Substitutions in an antibody Fv against bacterial acyl carrier protein

The starting design is an antibody Fv that sits across an acidic, loop-rich face of a bacterial acyl carrier protein.

Target: MSQSAVYAKLTDVLRDVFDDDELVATPQLTAADVDGWDSLSHIRLVLSVERAFGIKLAAADISGLKNVGEFADLISKRHAA

Starting design: VH: QVQLQESGPGLVKPSETLSLTCTVSGFTGSHYIDHWVRQAPGKGLEWLGVIYSSGTKYYNTPFTSRLTISVDTSKNQFSLKLSSVTAADTAVYYCARYEKGRGIHWGQGTLVTVSS VL: EIVLTQSPDFQSVTPKEKVTITCRASQSVSKYLHWYQQKPDQSPKLLIKHASTLVSGIPSRFSGSGSGTDFTLTINSLEAEDAATYYCQQNLLGLYTFGQGTKLEIK

VH lies mainly against target residues from Asp20 to Asp35, while VL meets target Asp21 and the helix bearing Ala8, Asp12 and Arg15. Numbering is sequential along each chain, not by an antibody scheme. Binder residues are labelled VH or VL, and unlabelled residues are the target's. All structures and binding effects here come from computation, not measurement. Each trial modifies the working design, the best so far, which is replaced only when a variant improves on it.

Trial 1. VH S54H and VL Y32F replace a serine hydrogen-bonded to Asp33 and a tyrosine that bonds to Asp12 and rests against Asp12 and Arg15. If both go ahead, the working design is predicted to be much the better binder. The variant cannot be placed reliably, so neither substitution can be singled out.

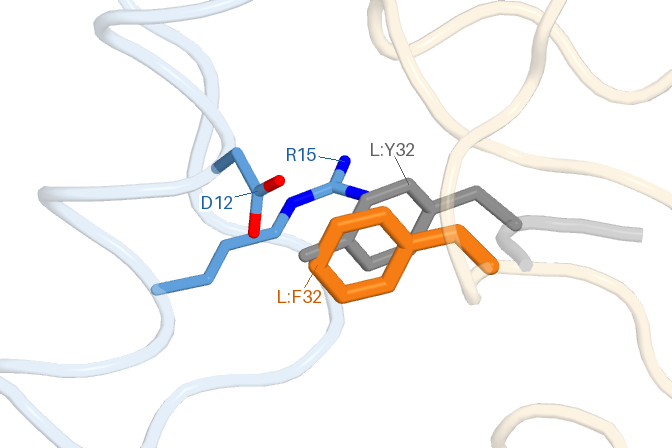
VL Y32F beside Asp12 and Arg15, with the old side chain gray, the new one orange and target residues blue. Only one of the repeated predictions is pictured each time, with dashes for its possible hydrogen bonds; the description keeps to bonds found in a majority of the models.

Trial 2. VL L93N replaces a leucine lying against Ala8. Placed in the working design, it leaves predicted binding where it was. The asparagine only grazes Ser4 and Ala8, suggesting that the leucine's contact contributes little.

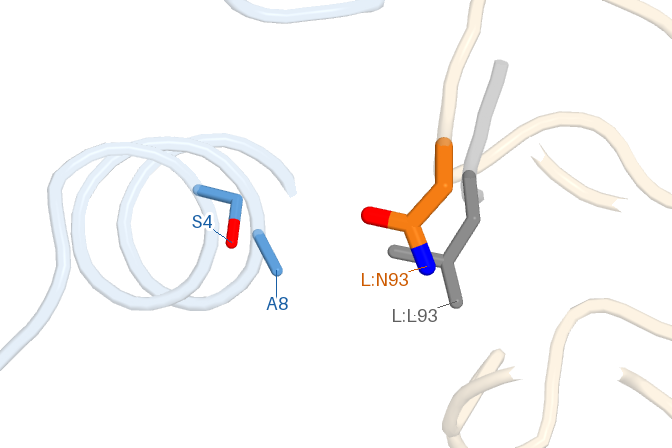
VL L93N beside target Ser4 and Ala8.

Trial 3. VH Y58E replaces a CDR-H2 tyrosine that touches and hydrogen-bonds to Thr26. The computed result is parity with the working design. Glutamate preserves both interactions, so the ring appears dispensable.

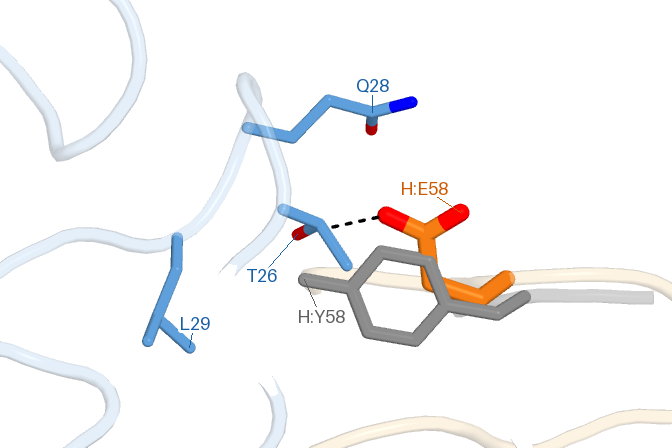
VH Y58E near target Thr26, Gln28 and Leu29.

Trial 4. VH Y58I exchanges the same partner of Thr26 for a branched hydrocarbon. With this substitution, the variant is expected to match the working design. Isoleucine lies against Thr26 and Gln28 without a hydrogen bond, which implies that the bond is also optional.

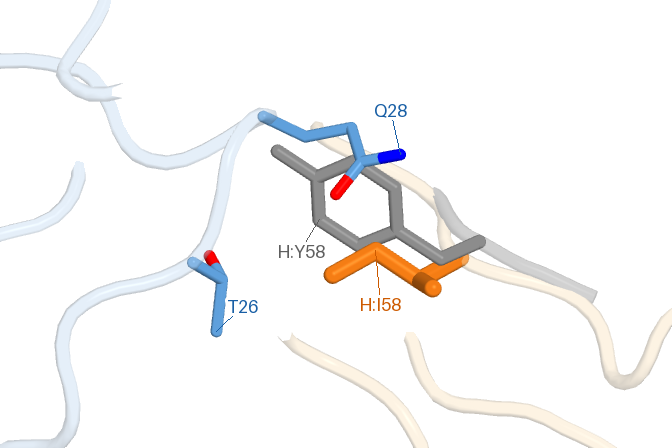
VH Y58I near target Thr26 and Gln28, with the old binder overlaid on the new pose.

Trial 5. VH H31K and VH Y58L replace residues that touch and hydrogen-bond to Asp35 and Thr26, respectively. Together they leave modelled binding about unchanged. Lysine stays against Asp35 and bonds to the Val34 backbone, while leucine still covers Thr26. Among other shifts, Glu22 trades its bond to VH His35 for one to VL Asn91. Gains and losses may roughly cancel.

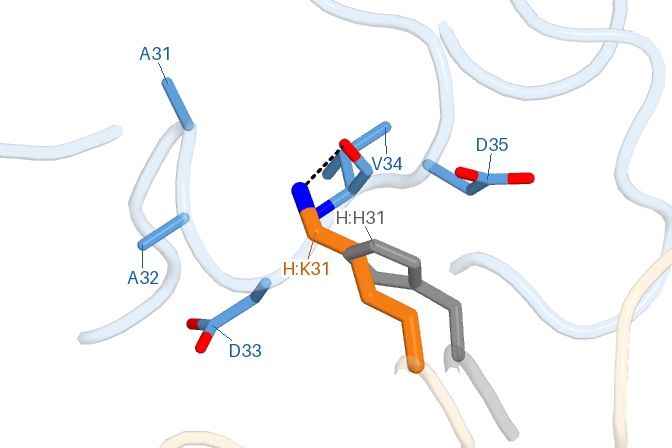
VH H31K beside target residues Ala31 through Asp35.

Trial 6. VL Y32N shortens the CDR-L1 residue that rests on Asp12 and Arg15. Predicted binding shows a loss relative to the working design. Asparagine hydrogen-bonds to both but no longer packs against Asp12, so polar contacts seem a poor exchange for the broad ring.

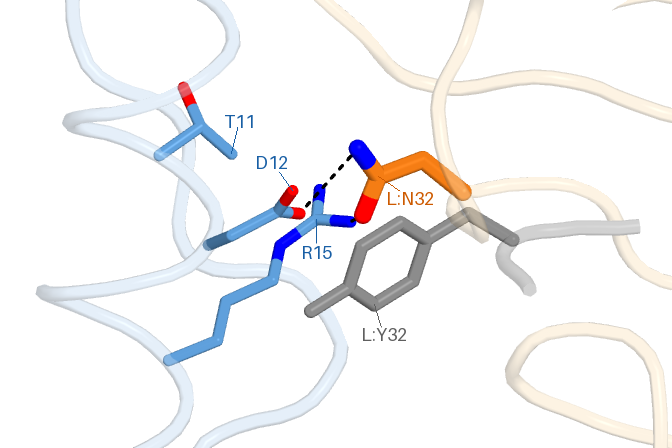
VL Y32N near target Thr11, Asp12 and Arg15.

Trial 7. VH Y58R puts a positive charge in place of the tyrosine bonded to Thr26. If it goes ahead, the working design is expected to remain the better binder. Arginine touches Thr26 without the hydrogen bond. Isoleucine gives up that bond harmlessly, so the contacts do not explain this loss.

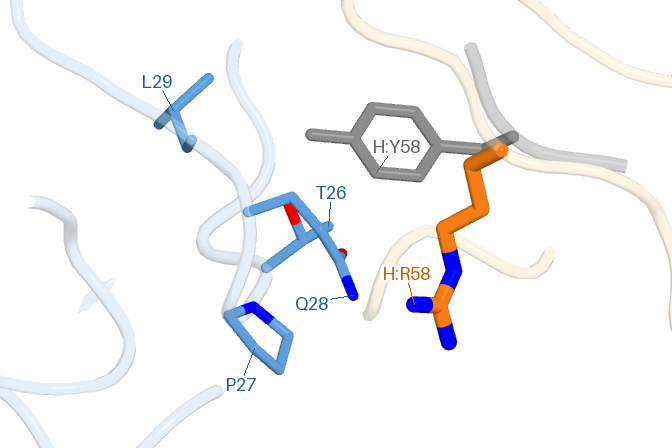
VH Y58R beside target residues Thr26 through Leu29.

Trial 8. VL N91Q lengthens a residue that hydrogen-bonds to the Asp21 backbone and, through its own backbone, to Arg15. It leaves computed binding where it was. Glutamine keeps the Arg15 bond and leans on Glu22, perhaps offsetting the lost link to Asp21.

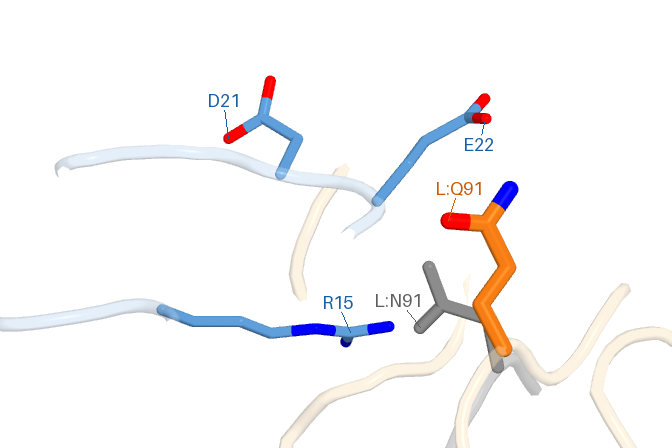
VL N91Q near target Arg15, Asp21 and Glu22.

Trial 9. VH Y58L, now alone, replaces the tyrosine on Thr26. The predicted result is parity with the working design. Like isoleucine, leucine touches Thr26 and Gln28, and nonpolar contact apparently suffices here.

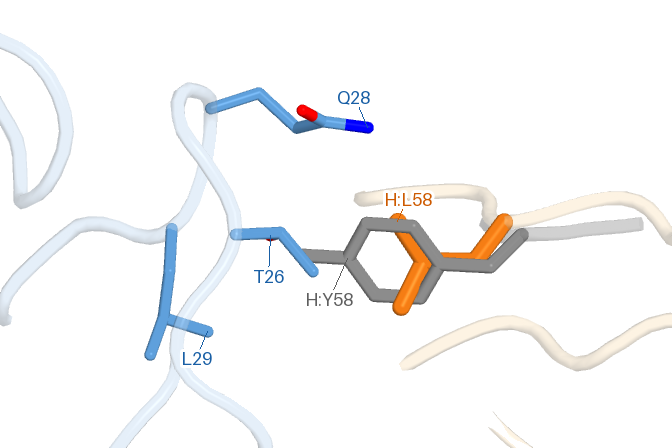
VH Y58L near target Thr26, Gln28 and Leu29.

Trial 10. VH K100Y replaces a lysine that bonds to the Phe18 backbone and touches Asp20 and Asp35, and VL L92E replaces a leucine against Ala8 and Thr11. If both are made, the working design is predicted to bind far better than the variant. No dependable pose emerges. Removing a positive charge and adding a negative one plausibly suits this acidic surface poorly, though the two effects cannot be separated.

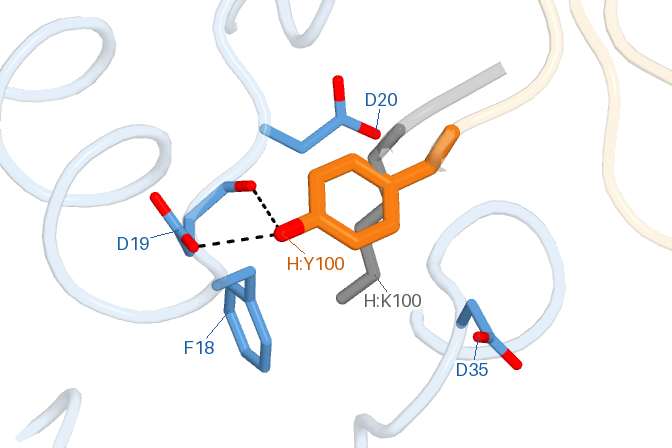
VH K100Y near target Phe18, Asp19, Asp20 and Asp35.

Trial 11. VH G29S and VL G94I replace two glycines that lack steady target contact. Together they shift predicted binding favorably, and both enter the working design. The serine makes no lasting contact, whereas the isoleucine settles on Val24 and Thr26. Elsewhere, VH Tyr98 loses its bond to Asp20. The added packing is a plausible cause of the gain, but neither substitution is tested alone.

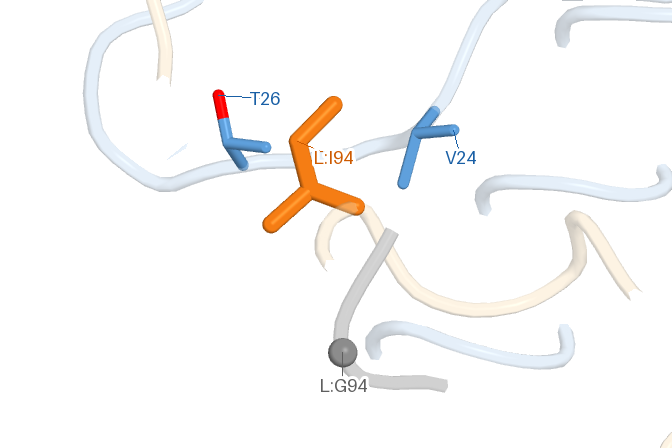
VL G94I near target Val24 and Thr26, with the old binder overlaid on the new pose.

Trial 12. VH K100I removes the lysine, which now forms a salt bridge with Asp35 and bonds to the Phe18 and Asp35 backbones, and VL H50Y replaces a histidine against Asp21. The computed result is a large loss. Isoleucine touches only Asp20, and although tyrosine bonds to Asp21, VL Lys49 loses its salt bridge there. The missing charge pairs may be responsible, with each substitution's share unknown.

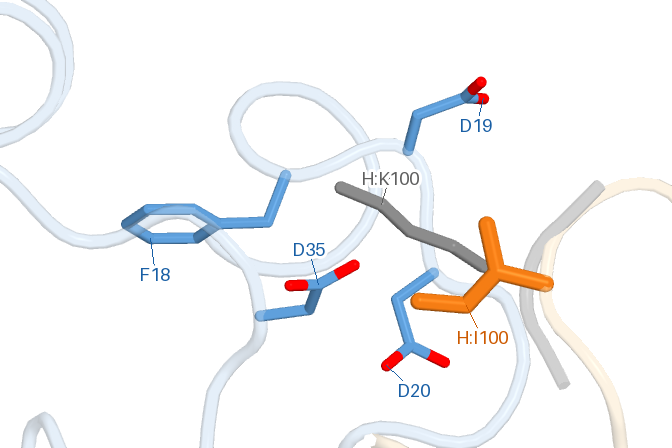
VH K100I near target Phe18, Asp19, Asp20 and Asp35.

Trial 13. VL Y32Q puts a flexible amide in place of the ring on Asp12 and Arg15. If it goes ahead, the working design is expected to be by far the better binder. Like asparagine, glutamine bonds to both residues but loses the packing on Asp12, again suggesting that the ring matters.

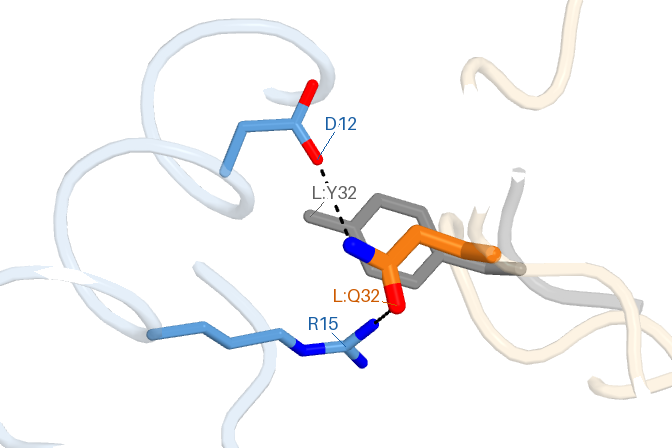
VL Y32Q beside target Asp12 and Arg15.

Trial 14. VL N91D gives a negative charge to the residue bonded to Arg15 and the Asp21 backbone. It shifts modelled binding unfavorably. Aspartate gains a salt bridge with Arg15 and loses the Asp21 bond. Since glutamine sheds that bond without penalty, repulsion from nearby Asp21 and Glu22 is the likelier cause.

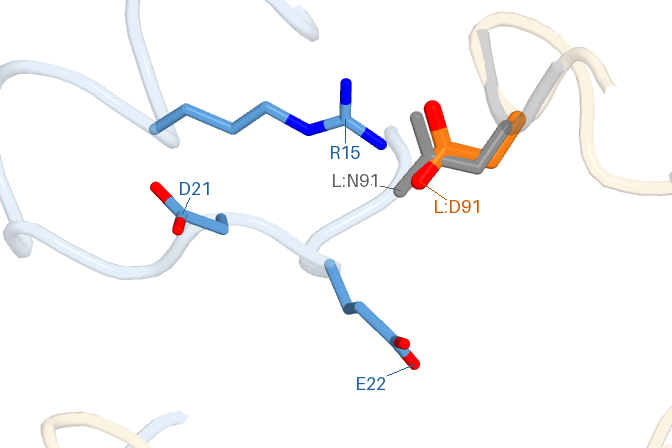
VL N91D near target Arg15, Asp21 and Glu22.

Trial 15. VL L93V trims a leucine that now only brushes Val24. Predicted binding is level with the working design. Valine makes the same faint contact, and although VL Ile94 slips off Thr26, the substituted position appears peripheral.

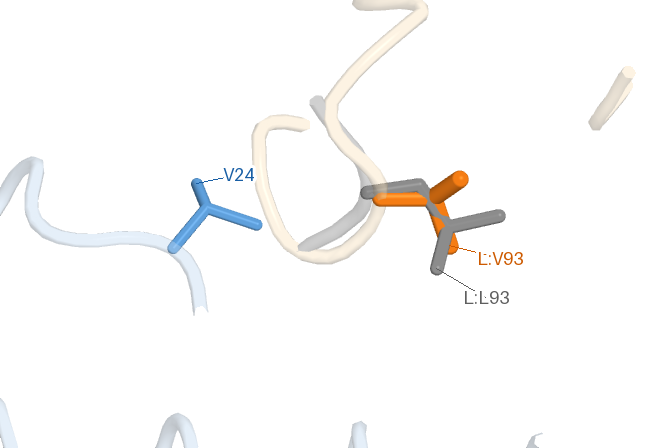
VL L93V beside target Val24.

Trial 16. VH I33R replaces a CDR-H1 isoleucine resting on Glu22. With it, the variant is predicted to outperform the working design, and it is carried forward. Arginine forms salt bridges with Asp20 and Glu22 and touches Leu23, while VH Tyr98 regains its Asp20 bond. Pairing with two carboxylates probably outweighs the contacts lost elsewhere.

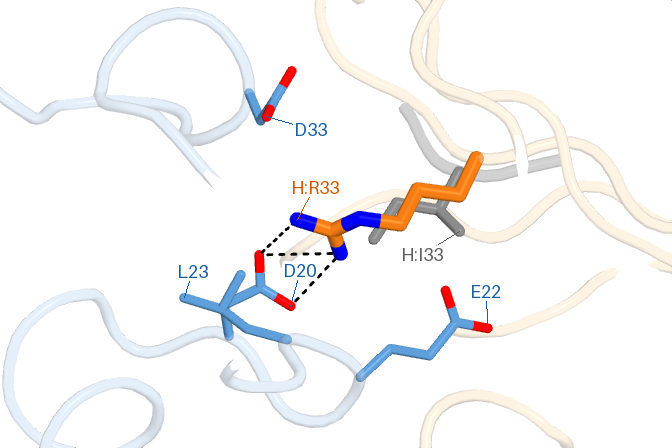
VH I33R near target Asp20, Glu22, Leu23 and Asp33.

Trial 17. VL Y96R replaces a CDR-L3 tyrosine that touches Glu22 and bonds to its backbone. It shifts computed binding favorably and joins the working design. Arginine retains both contacts and adds a salt bridge with Glu22, which seems to repay the cost of approaching the positive Arg15.

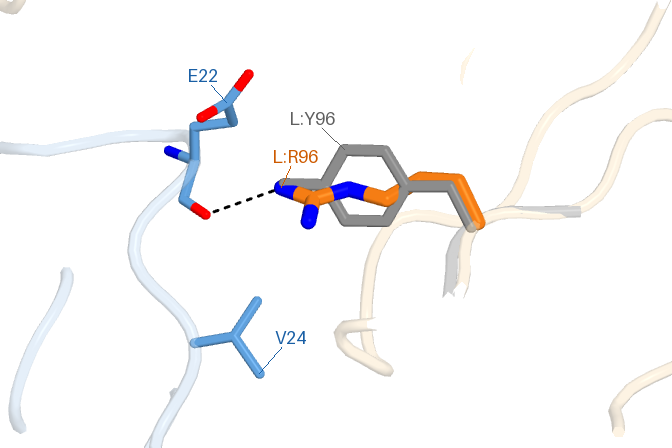
VL Y96R beside target Glu22 and Val24.

Trial 18. VH R33Y replaces the arginine paired with Asp20 and Glu22, and VL L93I alters the leucine brushing Val24. The predicted result is parity, so neither is kept. Tyrosine bonds to Asp20 and lies against both acids, while isoleucine only skims Val24. Engaging both acids may matter more than charge itself, although the tyrosine is not tested alone.

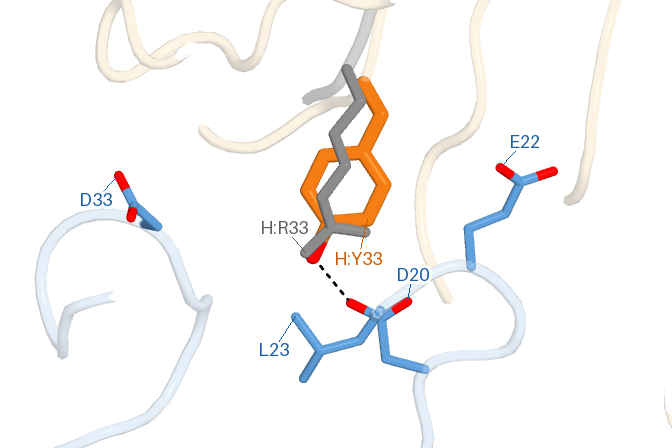
VH R33Y near target Asp20, Glu22, Leu23 and Asp33.

The best design overall is that of trial 17. It carries VH G29S, VH I33R, VL G94I and VL Y96R, has a confidently modelled interface, and is predicted to bind far better than the start.

Final design: VH: QVQLQESGPGLVKPSETLSLTCTVSGFTSSHYRDHWVRQAPGKGLEWLGVIYSSGTKYYNTPFTSRLTISVDTSKNQFSLKLSSVTAADTAVYYCARYEKGRGIHWGQGTLVTVSS VL: EIVLTQSPDFQSVTPKEKVTITCRASQSVSKYLHWYQQKPDQSPKLLIKHASTLVSGIPSRFSGSGSGTDFTLTINSLEAEDAATYYCQQNLLILRTFGQGTKLEIK

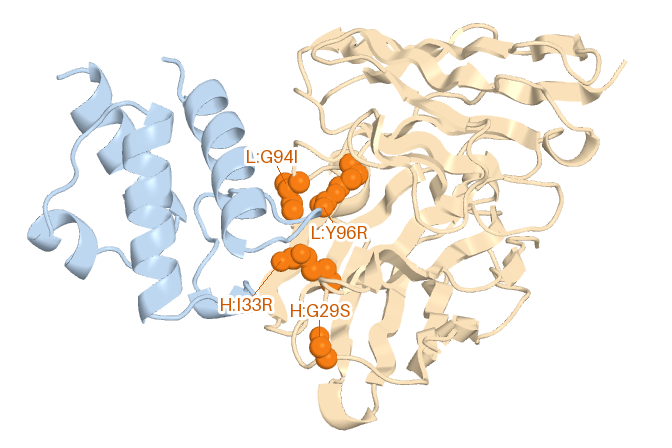
The final complex, with the target pale blue, the binder pale orange and side chains that differ from the start as orange spheres.

The predictions favor a binder that engages the target's acidic Asp20 to Glu22 loop with long hydrogen-bond donors: arginine at VL 96, and arginine or possibly tyrosine at VH 33. They favor keeping VL Tyr32 against Asp12 and Arg15. Paired substitutions also support lysine at VH 100 near Asp35 and a hydrophobic side chain at VL 94 against Val24 and Thr26, the latter introduced alongside VH Ser29. VL 93 is permissive, and VH 58 accepts tyrosine, glutamate, isoleucine or leucine. The predictions argue against amides at VL 32, aspartate at VL 91, arginine at VH 58, and the combination of VH S54H with VL Y32F. Positive charge appears to help where it reaches a target carboxylate, and should not be expected to help everywhere on this acidic face.